The target was a bacterial type II secretion system F family protein.

Target sequence: MPTYEYHAIRAEGDDEKSFIGGVVVAQSRKDAKEKLRGRGLKATMLRQAKGMVGLLRWFEADIR

Starting nanobody (numbered sequentially, like the target): QVQLQESGGGTVQPGGSLKLSCSAAPELLNSDVRLGWFRQAPGQEREFVAGIRWSSGSTYYADSVKGRFTISRDNAMNAVYLQMNSVKAEDTAVYYCAAIQPLGSSSDIILPIYWGQGTQVTVSS

Predicted starting complex, target first:
């Protein structure tokens, strides 16, 4: 499943929006936007990111 | 206000060693935070290098650096370190400290990341 690097703002935030960046696992760019929206985040940038495989592996290993 | 600040970058010869430091704002250091190092070479995507779970000290490494790099923490100094040994030309990059605050369920992986400004490491003979 693809990994996206994102930039986002709080959907219910004011005009002084804090930049919130990170990584989301999603099937498509549209799916990534929907997942972020479900957590109150409005995506302002999405980029498929191949360099984040190690981070994903760490997160998966850590939850065991 | 600066939440993460890297230092220790510089020029190092192939086969040499260098130690990077990252100072973290105390408000980032909760029981769930993971701290890590990422790097970005010119023309490349930013990639994961190493991580440490702040609460337990457990560590994780990208395959490309296993056995050569060591991540560690200092609870008293609110700091994480990356000891880089046996460096290679391919290690030349801007190195970023990051704080990862996982969000979501096991079926939805969303990982907010707070980034430092970066520190340059150049491996040159």
């Amino acid at each position: 499943m693809p990994t996206y690097e994102y930039h986002a703002i709080r959907a219910e935030g004011d005009d002084e929006k804090s930049f919130i960046g990170g990584v989301v696992v999603a099937q498509s760019r549209k799916d990534a936007k929907e997942k972020l929206r479900g957590r109150g985040l409005k995506a302002t940038m999405l980029r498929q990111a191949k360099g984040m495989v190690g981070l994903l592996r760490w997160f998966e290993a850590d939850i065991r | 206000q600066v939440q993460l600040q890297e230092s220790g970058g510089g020029t190092v010869q192939p086969g040499g060693s260098l130690k990077l430091s990252c100072s973290a704002a105390p408000e980032l250091l909760n029981s769930d935070v993971r701290l890590g190092w990422f790097r970005q070479a010119p023309g490349q995507e930013r990639e994961f290098v190493a991580g440490i779970r702040w609460s337990s000290g457990s560590t994780y490494y990208a395959d490309s650096v296993k056995g050569r790099f060591t991540i560690s923490r200092d609870n008293a100094m609110n700091a994480v370190y990356l000891q880089m040994n046996s460096v290679k030309a391919e290690d030349t990059a801007v190195y970023y400290c990051a704080a990862i605050q996982p969000l979501g369920s096991s079926s939805d992986i969303i990982l907010p990341i707070y980034w430092g400004q970066g520190t340059q490491v150049t491996v040159s003979s």

None of the binders described here was made or assayed; all structures and effects on binding are computational predictions.

## Round 1: G51->R

The substitution G51->R, in CDR2 of the binder, was predicted to impair binding severely. The glycine had only grazed target W58, and with arginine in its place the complex could not be modelled reliably. A long, charged side chain probably could not be accommodated so close to the tryptophan. The starting design remained the template.

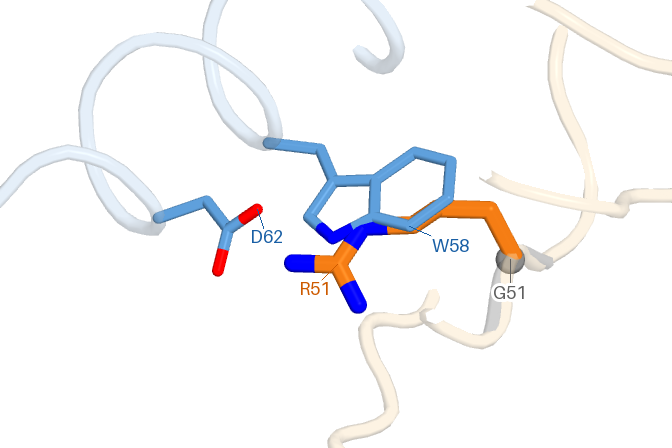
Binder G51->R, overlaid on the earlier pose near target W58 and D62, with the old residue in gray, the new one in orange and target residues in blue. Only one of the repeated predictions is pictured each time, with dashes for its possible hydrogen bonds; the text counts only contacts that most of the models share.

## Round 2: Y60->W

With Y60->W in CDR2, predicted binding was essentially unchanged. The tyrosine lay against R57 and W58 of a target helix, and tryptophan kept both contacts while also reaching target A61. Either aromatic ring seemed able to cover this surface, and the extra reach brought no evident benefit. The template kept Y60.

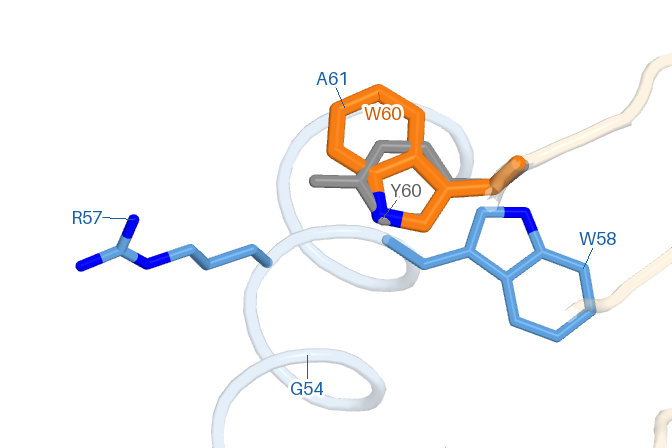
Binder Y60->W with target G54, R57, W58 and A61.

## Round 3: S105->A

The CDR3 substitution S105->A was computed to be neutral and was not retained. Serine and alanine alike made only marginal contact with target R39, suggesting that the hydroxyl contributed little. A new backbone hydrogen bond from binder L103 to R39 made no appreciable difference.

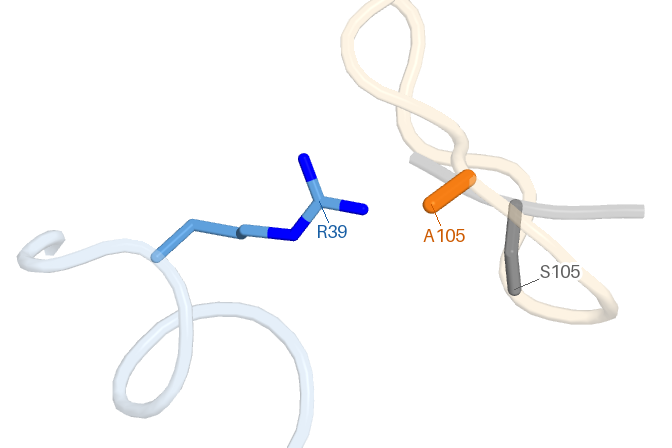
Binder S105->A beside target R39.

## Round 4: P102->I

P102->I, also in CDR3, was predicted to improve binding. Both proline and isoleucine rested against target F59, and elsewhere binder R53 lost its close packing with target D62, so the contacts did not explain the gain. One possibility was that removing the proline ring, which restricts the backbone, let the loop settle more comfortably on the target. This variant became the template.

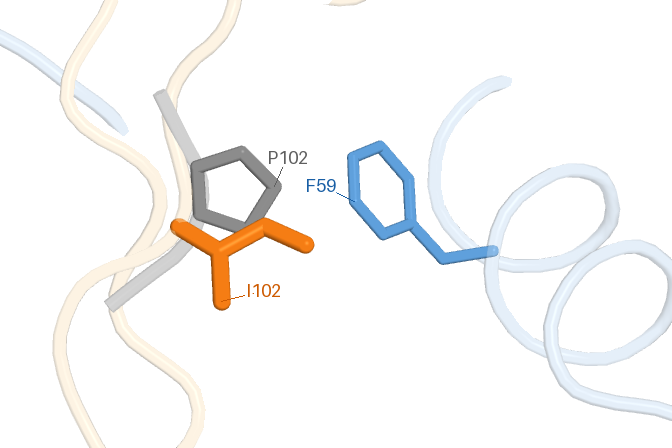
Binder P102->I beside target F59.

## Round 5: I113->D

Predicted binding was far weaker after I113->D in CDR3. The isoleucine had formed a main-chain hydrogen bond with target G21 while its side chain covered G22 and V23, an arrangement typical of pairing along the edge of a β-strand. The aspartate variant yielded no dependable model of the complex. Placing a carboxylate against this nonpolar strand would cost hydration without supplying a charged partner, which may have disrupted the pairing. I113 was kept.

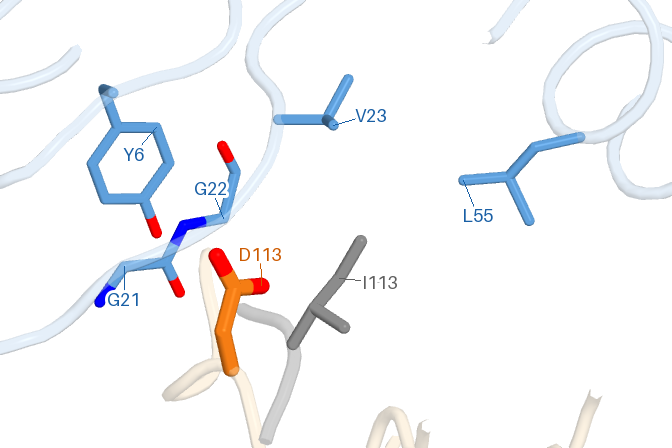
Binder I113->D, overlaid on the earlier pose, with target Y6, G21, G22, V23 and L55.

## Round 6: R53->K

The R53->K variant performed about as well as the template in silico. Lysine preserved the salt bridge from this CDR2 position to target D62 and also packed against that residue. Binder R34 gained contact with D62 too, as did binder I110 with target K35. Either positive side chain apparently suited the aspartate, and the template retained R53.

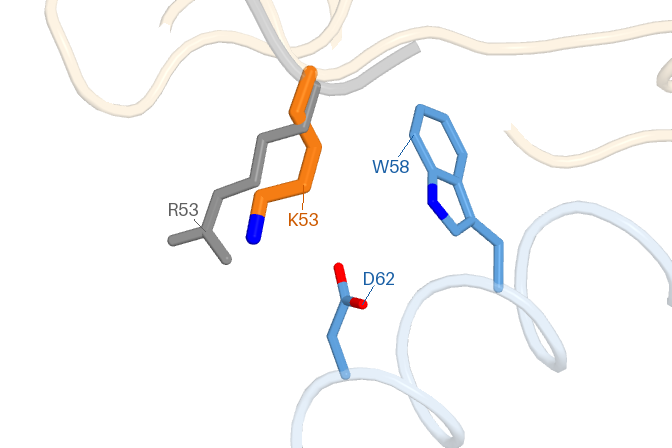
Binder R53->K with target W58 and D62.

## Round 7: G51->R

G51->R, now made on the template carrying I102, was again computed to be strongly unfavorable. As before, the glycine sat at the fringe of target W58, and the arginine variant could not be placed on the target with confidence. The change in CDR3 had evidently not relieved the presumed crowding, and the glycine stayed.

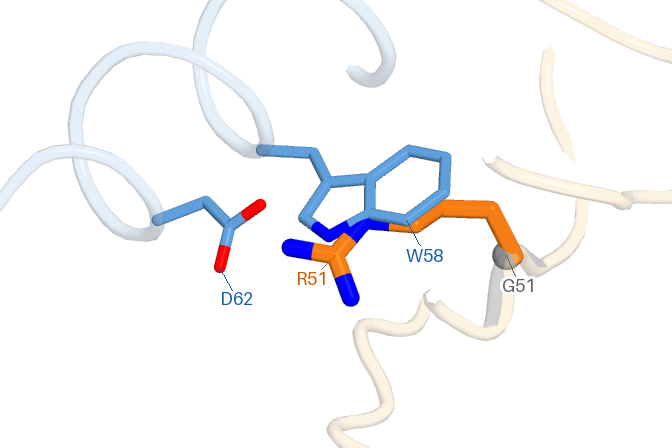
Binder G51->R, superimposed on the template's pose, with target W58 and D62.

## Round 8: I102->R

The binder was predicted to bind better with I102->R, which was carried forward. Arginine maintained the contact with target F59. Nearby, binder I110 gained contact with target K35 and lost it with V24 and L36.

Arginine can lay its aliphatic stem or flat guanidinium group against an aromatic ring while remaining partly solvated, which may have suited F59. Since proline, isoleucine and arginine all touched this residue, however, the contact alone could not account for their order. Both replacements were consistent with a benefit from freeing the backbone of proline.

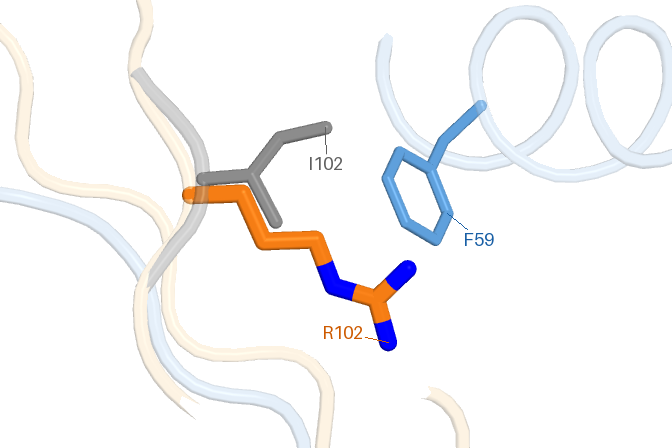
Binder I102->R beside target F59.

## Round 9: Y60->E

Y60->E underperformed the template in silico and was discarded. Glutamate still touched target W58 but lost the tyrosine's contact with R57, and no salt bridge formed despite their opposite charges. The binder framework also loosened its hold on a target loop: F38 parted from target M52, E47 from target G51, and E45 lost its hydrogen bond to the backbone of target K50.

New contacts from binder I109 to target I63, and from binder I110 to target V24 and L36, did not compensate. The pattern suggested that the ring at position 60 helped to seat the neighboring framework.

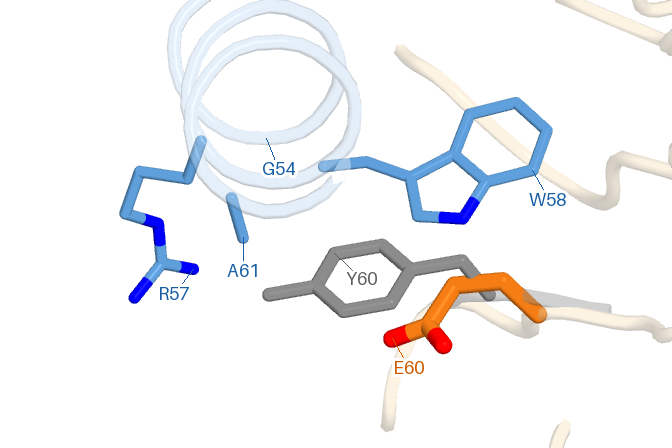
Binder Y60->E with target G54, R57, W58 and A61.

## Round 10: Y60->D

Y60->D was predicted to impair binding sharply, and the template was left unchanged. Like glutamate, aspartate kept W58 and lost R57 on the target, and binder I109 and I110 made the same new contacts. Binder F38 again left target M52, while binder E45 lost its hydrogen bonds to the backbone of both K50 and G51 in the target loop. The shorter acid was presumably an even poorer replacement for a broad aromatic surface.

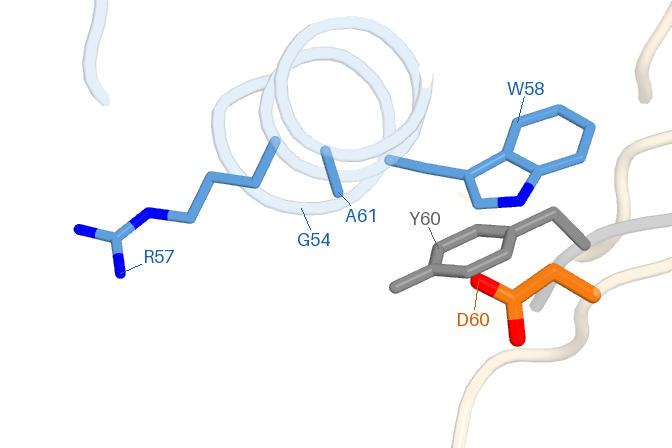
Binder Y60->D with target G54, R57, W58 and A61.

## Round 11: I110->V

The conservative CDR3 substitution I110->V was computed to be unfavorable. Isoleucine had reached from target Y6 across to the helical residues K35 and R39. Valine kept Y6 and touched V24, and binder L111 gained contact with target V23, but position 110 no longer met the helix. Being one carbon shorter, valine was probably too small to span the space between the target's strands and the nonpolar stems of K35 and R39. The template kept I110.

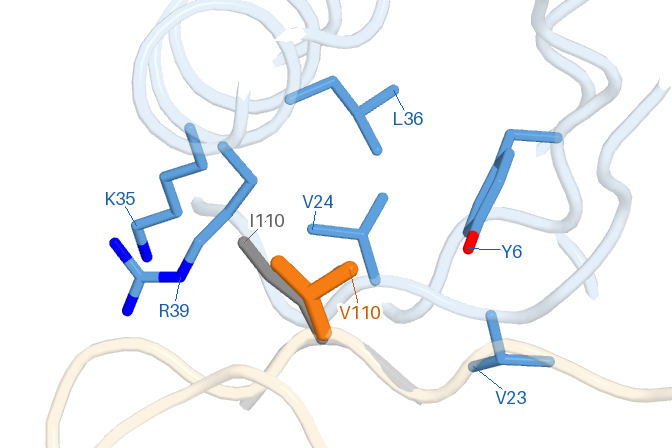
Binder I110->V with target Y6, V23, V24, K35, L36 and R39.

## Round 12: D108->E

D108->E in CDR3 left predicted binding about the same. Aspartate had lain against target K35 and formed a salt bridge with it, whereas the longer glutamate paired with target R39 instead. This face of the helix offered alternative positive partners, and exchanging one for the other appeared to be an even trade. The substitution was not adopted.

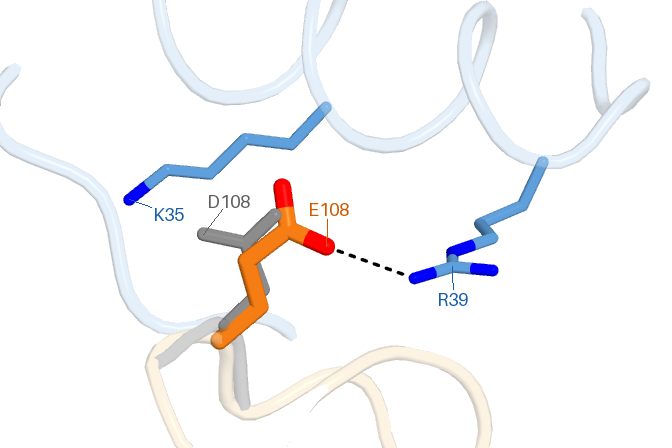
Binder D108->E with target K35 and R39.

## Round 13: G51->S

The binder was predicted to bind much worse with G51->S, which was dropped. Where glycine had scarcely met target W58, serine pressed against it and formed a hydrogen bond. Binder R34 also gained a hydrogen bond to the backbone of target D62, and binder I100 and I110 gained contacts with target W58 and V24, respectively. However, binder F38 lost target M52, and binder E45 lost its hydrogen bonds to the backbone of target K50 and G51.

Even a small side chain thus seemed to shift the target away from the framework, at a cost that outweighed the new interactions. Together with the arginine results, this suggested that W58 needed the room left by glycine.

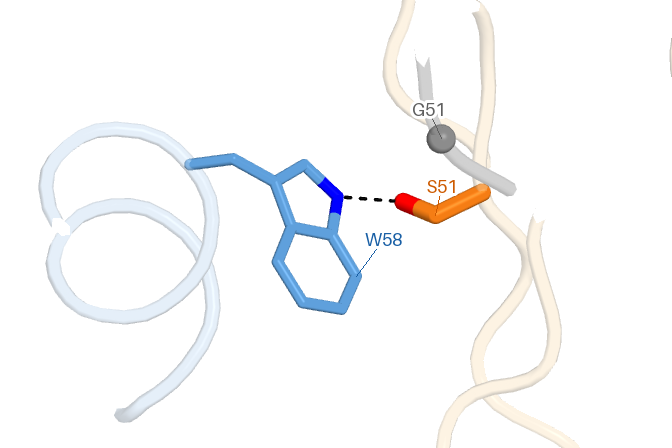
Binder G51->S beside target W58.

## Round 14: Y60->I

Predicted binding fell steeply with Y60->I, so the tyrosine was again retained. Isoleucine touched target W58 but not R57. In addition, binder E47 lost contact with target G51, and binder R102 with target F59. Hydrophobicity alone was evidently insufficient. Every nonaromatic replacement tried here had lost R57, whereas tryptophan had kept it, implying a need for a large, flat ring that could lie along both the arginine and W58.

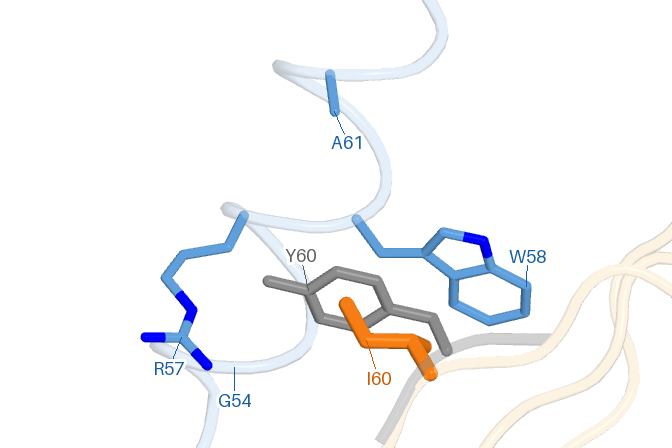
Binder Y60->I with target G54, R57, W58 and A61.

## Round 15: P112->Q

P112->Q in CDR3 outperformed the template in silico and replaced it. Proline had only skirted target Y6, I20, G21 and G22, while glutamine made definite contact with I20. The adjacent binder residue L111 gained a backbone hydrogen bond to target Y6, although binder I110 lost contact with Y6 and binder I100 with target L55.

Position 112 lay between L111 and I113, both of which were hydrogen bonded to the main chain of the target strand. Proline fits poorly in regular β-structure, so its removal may have eased this pairing, in addition to providing a side chain that reached I20.

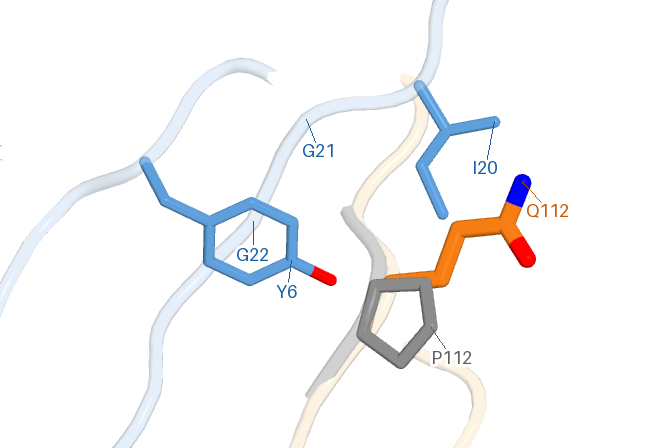
Binder P112->Q with target Y6, I20, G21 and G22.

## Round 16: R34->Y

The CDR1 substitution R34->Y had little effect on predicted binding and was not kept. Arginine had contacted target W58 and F59 and formed a salt bridge with D62. Tyrosine preserved the contacts with both aromatic residues and replaced the salt bridge with a hydrogen bond. A positive charge therefore seemed dispensable here, provided the side chain could cover the rings and present a polar tip to D62.

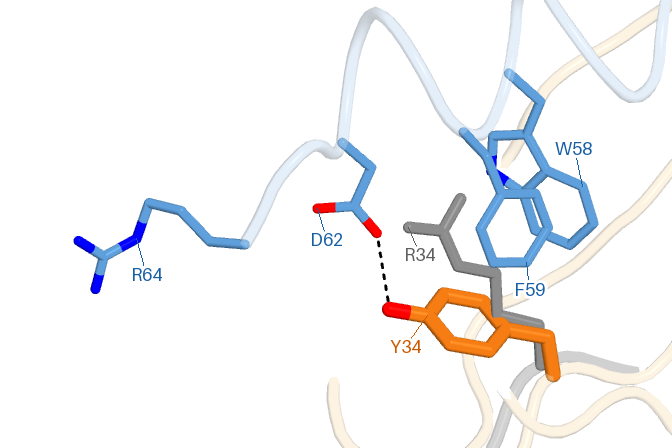
Binder R34->Y with target W58, F59, D62 and R64.

## The final design and the target's preferences

The best design was the template from round 15, which differed from the start by P102->R + P112->Q. Its interface was modelled with confidence, and its predicted binding was far stronger than that of the starting nanobody.

Final sequence: QVQLQESGGGTVQPGGSLKLSCSAAPELLNSDVRLGWFRQAPGQEREFVAGIRWSSGSTYYADSVKGRFTISRDNAMNAVYLQMNSVKAEDTAVYYCAAIQRLGSSSDIILQIYWGQGTQVTVSS

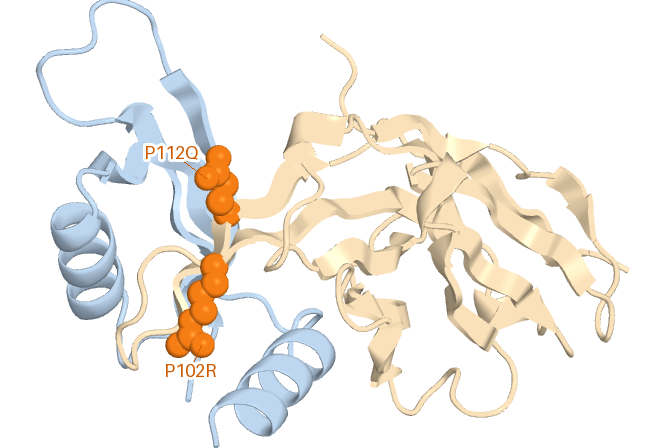
The final complex, with the target in pale blue, the binder in pale orange and the side chains that differ from the start as orange spheres.

The predictions favored a CDR3 that paired with the target strand, with binder I109, L111 and I113 bonding to the main chain of target V25, V23 and G21. Along this stretch they preferred isoleucine to valine at 110, glutamine to proline at 112, and nonpolar isoleucine to aspartate at 113. An acid of either length at 108 could engage target K35 or R39.

On the helix bearing target R57, W58 and F59, the models favored a large aromatic residue at binder position 60, glycine at 51, and arginine over isoleucine or proline at 102. Target D62 accepted arginine or lysine at binder position 53, and arginine or tyrosine at 34. Binder F38, E45, E47 and F48 held the start of this helix and the preceding loop, and D63 paired with target R57, although none of these binder residues was itself varied.

The changes to avoid, according to the predictions, were adding a side chain at 51, removing the ring at 60, shortening 110 and introducing a negative charge at 113. New contacts did not guarantee better predicted binding, particularly when they came at the expense of the framework's hold on the target loop.